# Minibinder design review: methylated-DNA--[protein]-cysteine S-methyltransferase

The target was a methylated-DNA--[protein]-cysteine S-methyltransferase from Actinomycetota, or possibly one domain of it. Its site comprised a proline-containing loop near the N terminus, the end of an internal helix, and the C-terminal helix and tail.

Target sequence: MTTTLHHLSVPTPTTPLTVLLDGNTVVASGFASADALRERLSEPTALVAAPADHPVGTALRAWLAGDEGALDRVEVSQPGTDFQQQVWAALRAIPAGRTRSYGEVAAAVGRPGASRAVGSACARNRLAPFVPCHRVLPADGATGAYAWGADVKRWLLDAEASATT

Starting 80-residue minibinder: MDAYERLKAYLEERGAVDRLAAYYLRYIEIVKEEGPENMEDLETAMAMLRKLYRRRYGGDPEVMRELERYLKEIKREFAQ

Backbone model:
């Protein structure tokens, strides 16, 4: 009948980041409220506040304090086609402070020329910023679209670039 | 004006607020408004602002001294 997920939110310089958790695995995340994330799920879901000392909360605070690798150590899961899963894995391999074009990601997953399909996979990503679709830009270097808004994408990119200099 | 507003004014008068600095000043403001239970989040926001300014102004002891003074005042006001 109903899935029960824990939720937690942390403030950021932009919109609060919320995660929905199945145990220690992030199954949805974004720069929105827990209720807004729940509305995007296909199944009825009950939400319960995560414990204050939940290890994902600790990882989020470490990340906000400048530990760029903290999110890489968090287990994540989202449904998708084989192609979407390949795209999301390729995104997770882009280091903080680096970016790729949609075409470069398409080539990396063995489908050169599939830039539009990569863009669609990025738009369907439920795990920002753990699966870092903000690191994919149009080839001309513009900031590009982002599901959570240009302000959030710009902050993420600026913060990551500053950390590598 | 509270200590946060004085810090912001001080940095703005020196032309020392670029886009990334504005994000971390806003981060302090956001956490301040959430209330005193969020000291850990305030410490995080302050640490990120401090790191940014140390990288950009670490050779200017006046800016760094004033930044630390304002951050201490903000923390004191927040704890009350």
């Amino acid at each position: 009948m109903t899935t029960t997920l824990h939720h937690l939110s942390v403030p950021t310089p932009t919109t609060p980041l919320t995660v929905l958790l199945d145990g220690n695995t992030v199954v949805a995340s974004g720069f929105a409220s827990a209720d807004a994330l729940r509305e995007r799920l296909s199944e009825p879901t009950a939400l319960v506040a995560a414990p204050a000392d939940h290890p994902v909360g600790t990882a989020l605070r470490a990340w906000l304090a400048g530990d760029e690798g903290a999110l890489d150590r968090v287990e994540v899961s989202q449904p998708g086609t084989d192609f979407q899963q390949q795209v999301w894995a390729a995104l997770r391999a882009i280091p903080a402070g680096r970016t790729r074009s949609y075409g470069e990601v398409a080539a990396a997953v063995g489908r050169p020329g599939a830039s539009r399909a990569v863009g669609s996979a990025c738009a369907r990503n439920r795990l920002a910023p753990f699966v870092p679709c903000h690191r994919v830009l149009p080839a001309d270097g513009a900031t590009g679209a982002y599901a959570w808004g240009a302000d959030v994408k710009r902050w993420l990119l600026d913060a990551e670039a500053s950390a590598t200099t | 004006m509270d200590a946060y507003e004085r810090l912001k004014a001080y940095l703005e008068e020196r032309g020392a607020v670029d886009r990334l600095a504005a994000y971390y000043l806003r981060y302090i403001e956001i956490v301040k408004e959430e209330g005193p239970e969020n000291m850990e989040d305030l410490e995080t926001a302050m640490a990120m602002l401090r790191k940014l300014y140390r990288r950009r102004y670490g050779g200017d002891p006046e800016v760094m001294r004033e930044l630390e003074r304002y951050l201490k005042e903000i923390k004191r006001e927040f704890a009350q």

Binder helix 2 lay against the target's Pro11–Thr14 loop and its C-terminal helix around Trp155. Binder helix 3 mainly faced target Arg61, Leu64, Ala65 and Gly66. Below, target residues are marked as such, and all others belong to the binder.

All structures and effects on binding were computational predictions, and none was measured. Each design was made from, and compared with, the best one up to that point, called the template.

## 1. p.Thr44Phe/p.Arg55His

For p.Thr44Phe/p.Arg55His, the model expected binding to fall sharply. Thr44 had rested against target Leu64 and Ala65, and Arg55 had hydrogen-bonded to target Ser162. The variant could not be placed reliably, so its contacts were unknown. A phenyl ring may have crowded the space held by threonine, but neither substitution was tested alone.

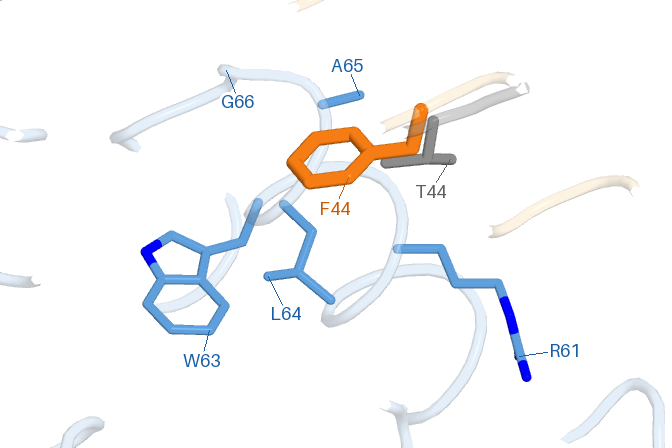
Close-up of p.Thr44Phe laid onto the template's pose, with the old side chain gray, the new one orange, and target Arg61, Trp63, Leu64, Ala65 and Gly66 blue. The close-ups each come from a single predicted structure, whose polar contacts are dashed; the text counts only contacts that most of the models share.

## 2. p.Tyr24Gln

The predicted interaction of p.Tyr24Gln gained strength over the template. On helix 2, Tyr24 had touched target Pro13 and hydrogen-bonded to target Trp155, whereas glutamine made no persistent contact. Some packing by Tyr23 and Met48 also disappeared, but Thr44 reached target Arg61, and Lys51 and Arg55 bonded to the target backbone at Gly66 and Ala163. Removing the ring may have let helix 3 settle better. This design became the template.

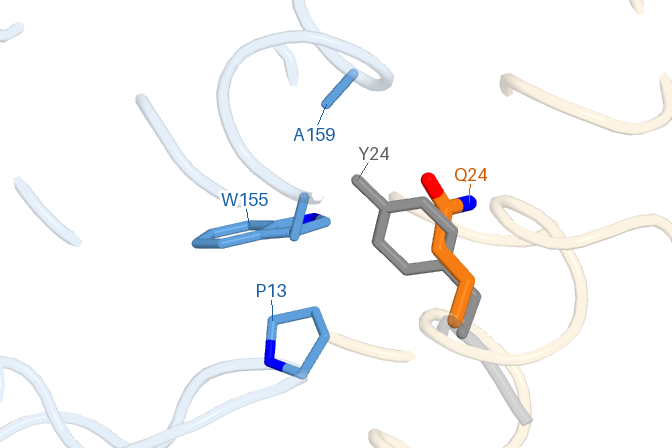
Close-up of p.Tyr24Gln with target Pro13, Trp155 and Ala159.

## 3. p.Arg19Tyr

Set against the template, p.Arg19Tyr was predicted to bind far more weakly. Tyrosine still touched target Arg154 and Asp158 from helix 2, but could not replace arginine's salt bridge to the aspartate. Nearby, Tyr23 let go of target Asp151 and met target Pro13. The salt bridge was apparently worth more than any relief from having a positive charge beside target Arg154.

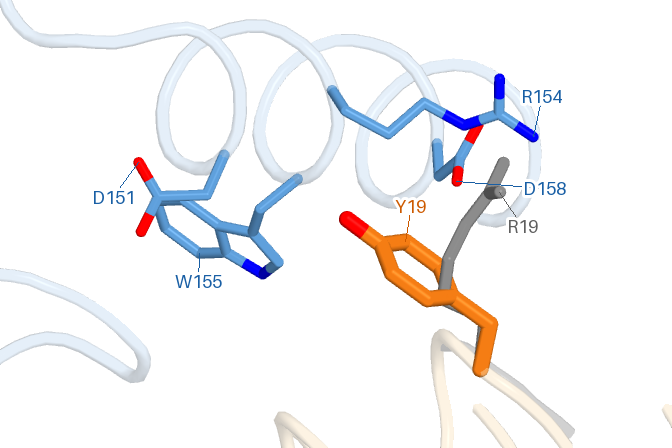
Close-up of p.Arg19Tyr with target Asp151, Arg154, Trp155 and Asp158.

## 4. p.Glu40Trp/p.Ala47Leu

The predicted call on p.Glu40Trp/p.Ala47Leu was greatly reduced binding. On helix 3, tryptophan lay against target Arg61 as glutamate had, while leucine only grazed target Ala65, where alanine had sat closely. Contacts shifted along the helix, with Thr44 losing target Arg61. Removing a negative charge beside that arginine was a plausible cause, although added bulk at either position could have contributed.

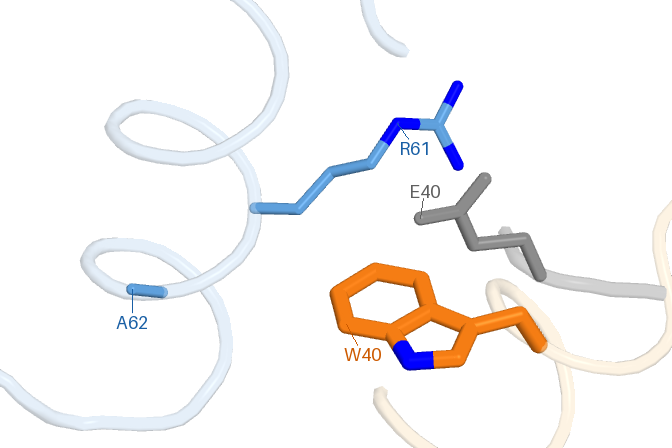
Close-up of p.Glu40Trp with target Arg61 and Ala62.

## 5. p.Met48Ala

With p.Met48Ala, the model expected binding to rise substantially. Methionine had extended from helix 3 to target Pro13 and Leu64, while alanine touched only target Ala65. On helix 2, Tyr23 regained target Pro13 and Tyr27 reached target Leu64. The shorter side chain probably made room for these rings to fit against the target. The substitution was carried forward.

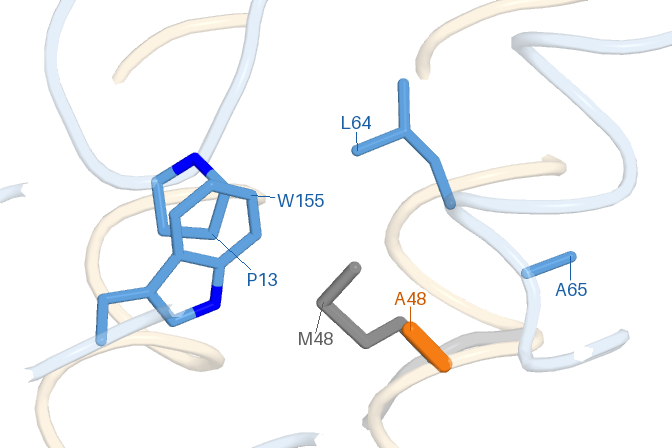
Close-up of p.Met48Ala with target Pro13, Leu64, Ala65 and Trp155.

## 6. p.Glu34Met/p.Arg55Lys

The modelled interaction of p.Glu34Met/p.Arg55Lys was stronger than the template's. Met34 kept glutamate's contact with target Pro11, offering a nonpolar partner for the proline ring. Arg55 had bonded to the backbone of target Ser162 and touched target Ala163; lysine instead lay along target Thr165 and bonded to its backbone. This comparison could not separate the two effects, and both substitutions entered the template.

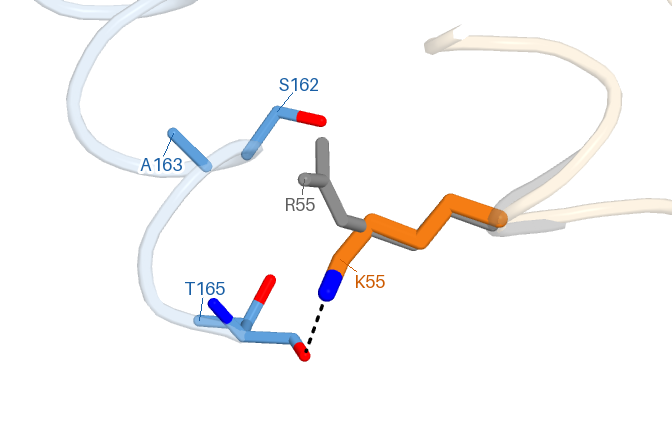
Close-up of p.Arg55Lys with target Ser162, Ala163 and Thr165.

## 7. p.Met34Ser/p.Ala48Met

Compared with the template, p.Met34Ser/p.Ala48Met was computed to bind much more weakly. Serine lost hold of target Pro11, and Met48 pressed against target Leu64 and Ala65, which alanine had only brushed. Ile30 also left target Pro13, and Glu40 lost a salt bridge to target Arg61. Both reduced cover of the loop and renewed crowding at position 48 may have mattered.

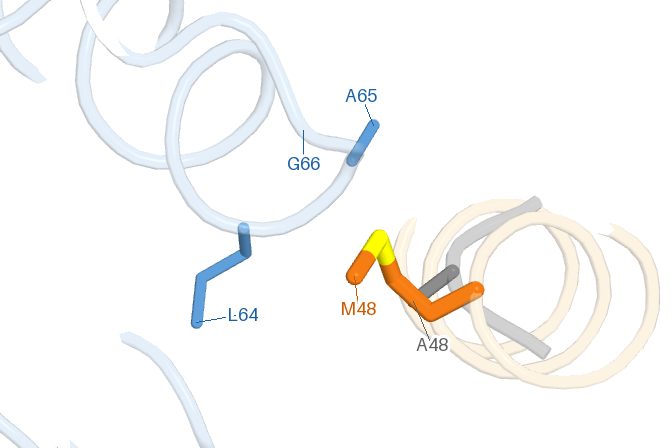
Close-up of p.Ala48Met with target Leu64, Ala65 and Gly66.

## 8. p.Lys55Arg

For the reversion p.Lys55Arg, the predicted call was essentially unchanged binding. Arginine gave up the backbone hydrogen bond to target Thr165 and merely skimmed target Ser162, Ala163 and Thr165. That bond therefore seemed to add little, pointing to Met34 as the source of the gain in design 6. The template kept Lys55.

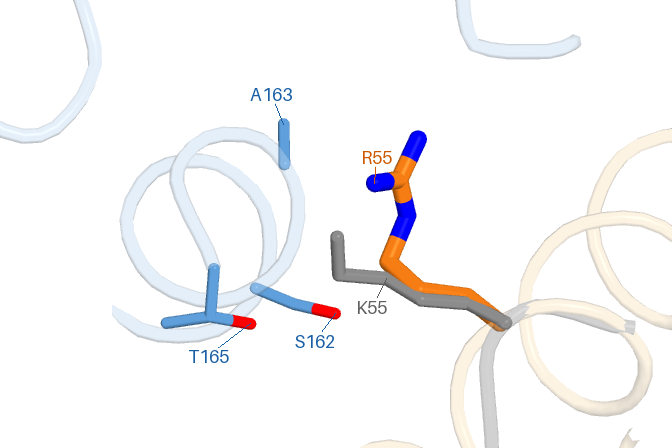
Close-up of p.Lys55Arg with target Ser162, Ala163 and Thr165.

## 9. p.Tyr23Phe

For p.Tyr23Phe, the model expected binding to hold. Without the hydroxyl, the hydrogen bonds to target Asp151 vanished, and Arg26 lost its links to target Asp151 and Pro13. The ring stayed against target Pro13, Thr14 and Trp155 and also met target Arg154. Aromatic packing thus appeared more important here than the polar network, perhaps because water could satisfy those groups. Tyr23 was retained.

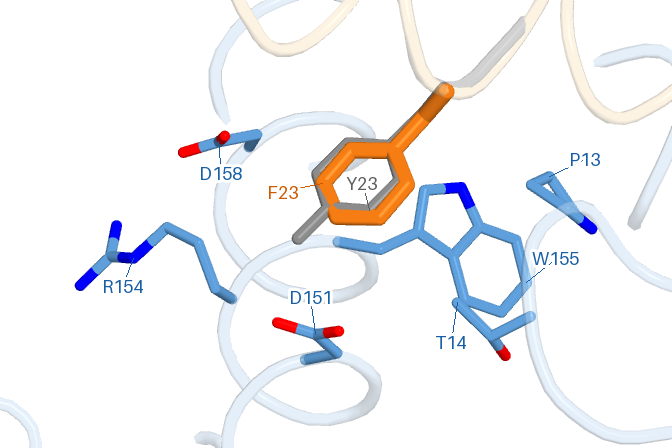
Close-up of p.Tyr23Phe with target Pro13, Thr14, Asp151, Arg154 and Trp155.

## 10. p.Asp41Leu

The predicted interaction of p.Asp41Leu lost a great deal of strength against the template. Asp41, on helix 3, had touched target Pro11 and formed a salt bridge with target Arg61. Leucine reached both but could not pair with the charge. Ile30 and Val31 also lost contact with the target loop, and Glu40 its packing against target Arg61, suggesting that the bridge helped position both helices.

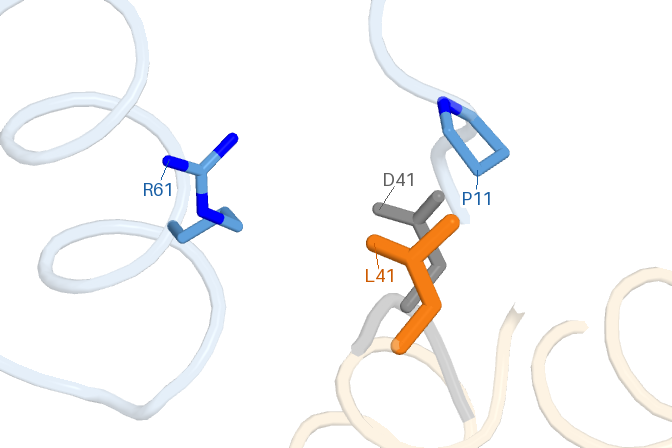
Close-up of p.Asp41Leu with target Pro11 and Arg61.

## 11. p.Ala48Leu

Relative to the template, p.Ala48Leu was predicted to bind more weakly. Leucine made fuller contact with target Leu64 and Ala65 than alanine had, and no other contacts changed. As with methionine, the likely reading was that helix 3 passed too close to the target here to carry a large side chain comfortably.

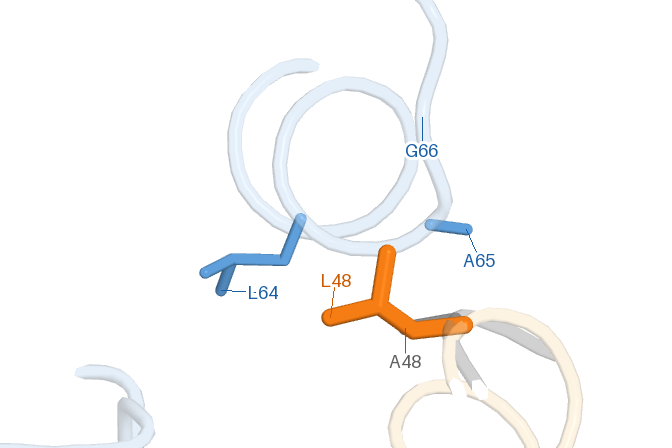
Close-up of p.Ala48Leu with target Leu64, Ala65 and Gly66.

## 12. p.Leu20Gln/p.Ala48Pro

The computed call on p.Leu20Gln/p.Ala48Pro was a large drop in binding. Leu20 had lain against target Asp158 and Ala159; glutamine bonded to the aspartate's backbone and exchanged target Ala159 for target Ser162. Pro48 touched target Ala65, while Tyr23 lost target Thr14 and its hydrogen bonds to target Asp151. Proline may have distorted helix 3, and glutamine may have suited a nonpolar contact poorly, but their shares were unresolved.

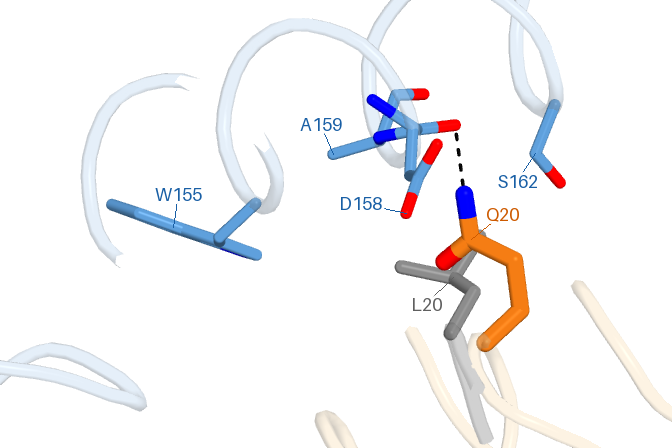
Close-up of p.Leu20Gln with target Trp155, Asp158, Ala159 and Ser162.

## 13. p.Leu20Phe

With p.Leu20Phe, the model expected binding to stay about level. Phenylalanine kept leucine's contacts and spread to target Trp155 and Ser162, while Lys55 gained a bond to the backbone of target Ala163. The position evidently had room for a ring, though the contacts did not explain the absence of a gain. Leu20 stayed in the template.

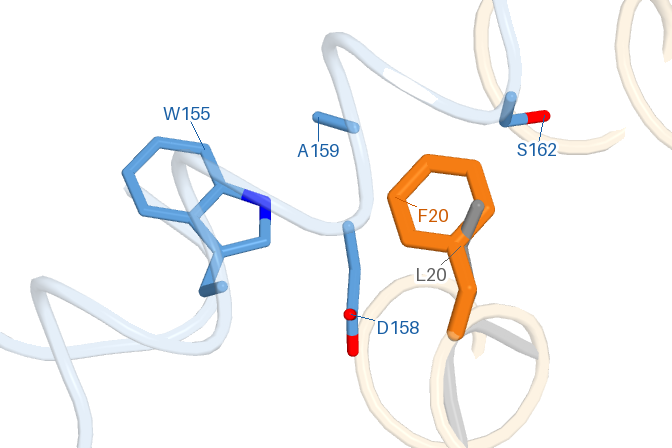
Close-up of p.Leu20Phe with target Trp155, Asp158, Ala159 and Ser162.

## 14. p.Tyr27Trp

The modelled interaction of p.Tyr27Trp lost strength against the template. Like tyrosine, tryptophan hydrogen-bonded to the backbone of target Pro11 and covered target Pro11, Thr12, Pro13 and Leu64. However, Ile30, a turn along helix 2, lost target Pro13. The larger ring may have fitted the loop less closely.

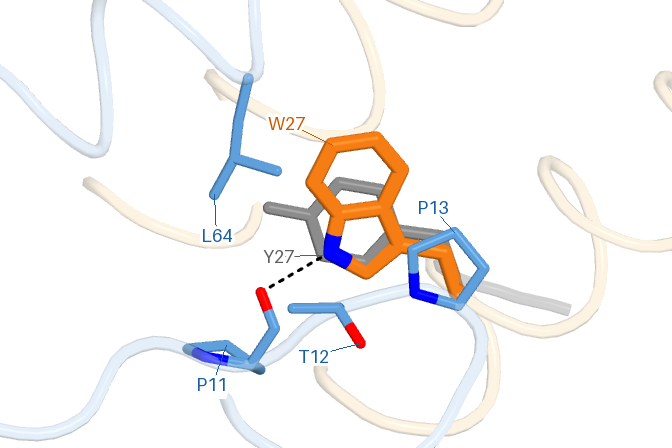
Close-up of p.Tyr27Trp with target Pro11, Thr12, Pro13 and Leu64.

## 15. p.Leu20Tyr/p.Asp41Ser

Next to the template, p.Leu20Tyr/p.Asp41Ser was the weaker predicted binder. Tyr20 made the same wider contacts as phenylalanine had, and Gln24 and Lys55 gained hydrogen bonds to the target. Ser41 still touched target Pro11 but lacked the salt bridge to target Arg61. Designs 10 and 13 made that missing charge the likelier cause, without isolating it.

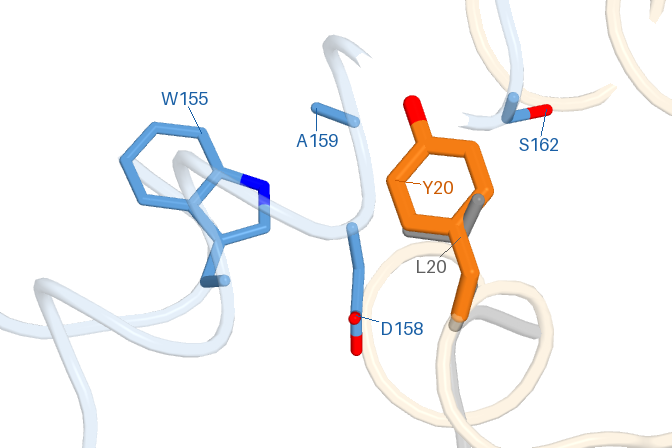
Close-up of p.Leu20Tyr with target Trp155, Asp158, Ala159 and Ser162.

## 16. p.Lys55Thr

The predicted call on p.Lys55Thr was no appreciable effect on binding. The shorter threonine lost target Thr165 and found no lasting partner. Together with design 8, this suggested that reaching the target's tail, probably a mobile segment, was dispensable. The template was unchanged.

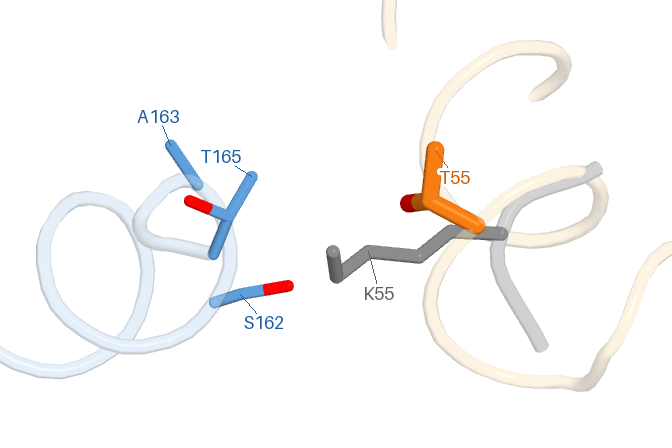
Close-up of p.Lys55Thr with target Ser162, Ala163 and Thr165.

## 17. p.Met34Phe

For p.Met34Phe, the model expected binding to fall. Both side chains met target Pro11 from helix 2, so the contacts did not account for the difference. Flexible methionine may have followed the proline's surface better than a rigid ring could.

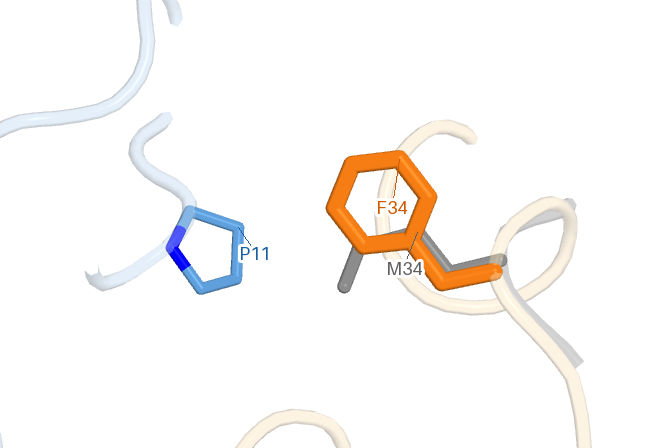
Close-up of p.Met34Phe with target Pro11.

## 18. p.Ala47Ile

The predicted interaction of p.Ala47Ile kept roughly the strength of the template. Isoleucine sat more fully against target Ala65, and Lys51 moved its backbone hydrogen bond from target Gly66 to target Ala65. This tolerance of bulk made p.Glu40Trp the stronger suspect in design 4, although leucine and isoleucine differ in shape. Ala47 was retained.

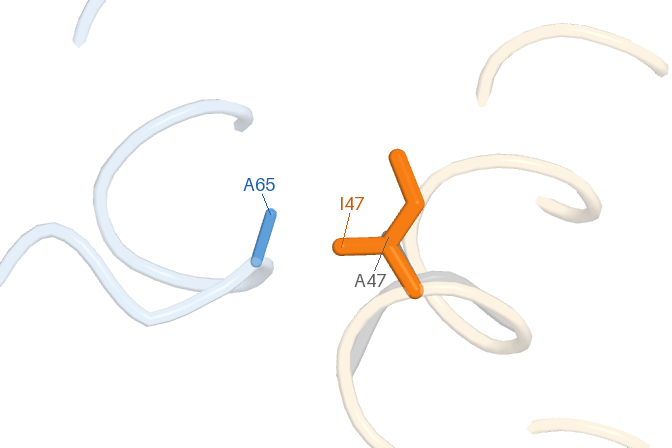
Close-up of p.Ala47Ile with target Ala65.

## The best design and the target's preferences

Design 6 was the best overall, carrying p.Tyr24Gln/p.Glu34Met/p.Met48Ala/p.Arg55Lys relative to the start. It was predicted to bind far better than the starting design, and its interface was modelled with confidence.

Final sequence: MDAYERLKAYLEERGAVDRLAAYQLRYIEIVKEMGPENMEDLETAMAALRKLYRKRYGGDPEVMRELERYLKEIKREFAQ

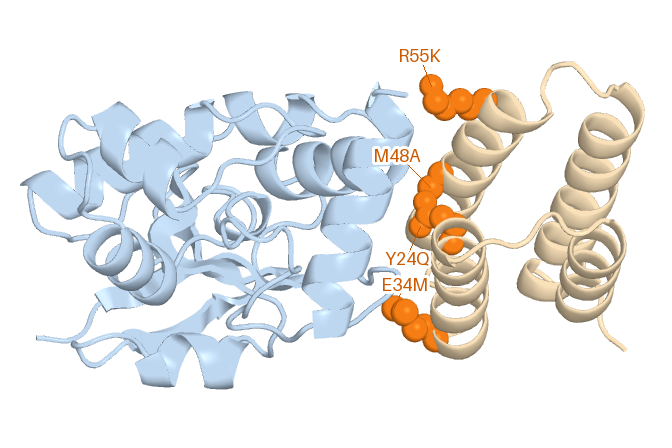
The whole final complex, with the target pale blue, the binder pale orange, and side chains that differ from the start as orange spheres.

The predictions favored charge pairing on both sides of the target's proline loop: positive Arg19 opposite target Asp158, and acidic Asp41 opposite target Arg61, probably supported by Glu40. Over the loop itself, they favored tyrosine or phenylalanine at position 23, tyrosine over tryptophan at 27, and flexible, nonpolar methionine at 34. Ile30 and Val31 completed that surface but were never varied.

Smaller side chains were preferred at two positions, with alanine ahead of methionine or leucine at 48 and glutamine ahead of tyrosine at 24. There was latitude for leucine or phenylalanine at 20, alanine or isoleucine at 47, and lysine, arginine or threonine at 55.

The predictions argued against removing the charges at 19 and 41, adding bulk at 27 or 48, and placing phenylalanine at 34. Gln20, Ser34, Trp40, Phe44 and Pro48 also warranted caution, though each was seen only alongside another substitution. Overall, the modelled site favored matched charges and a close fit around the loop, and extra contact from a larger side chain brought no gain by itself.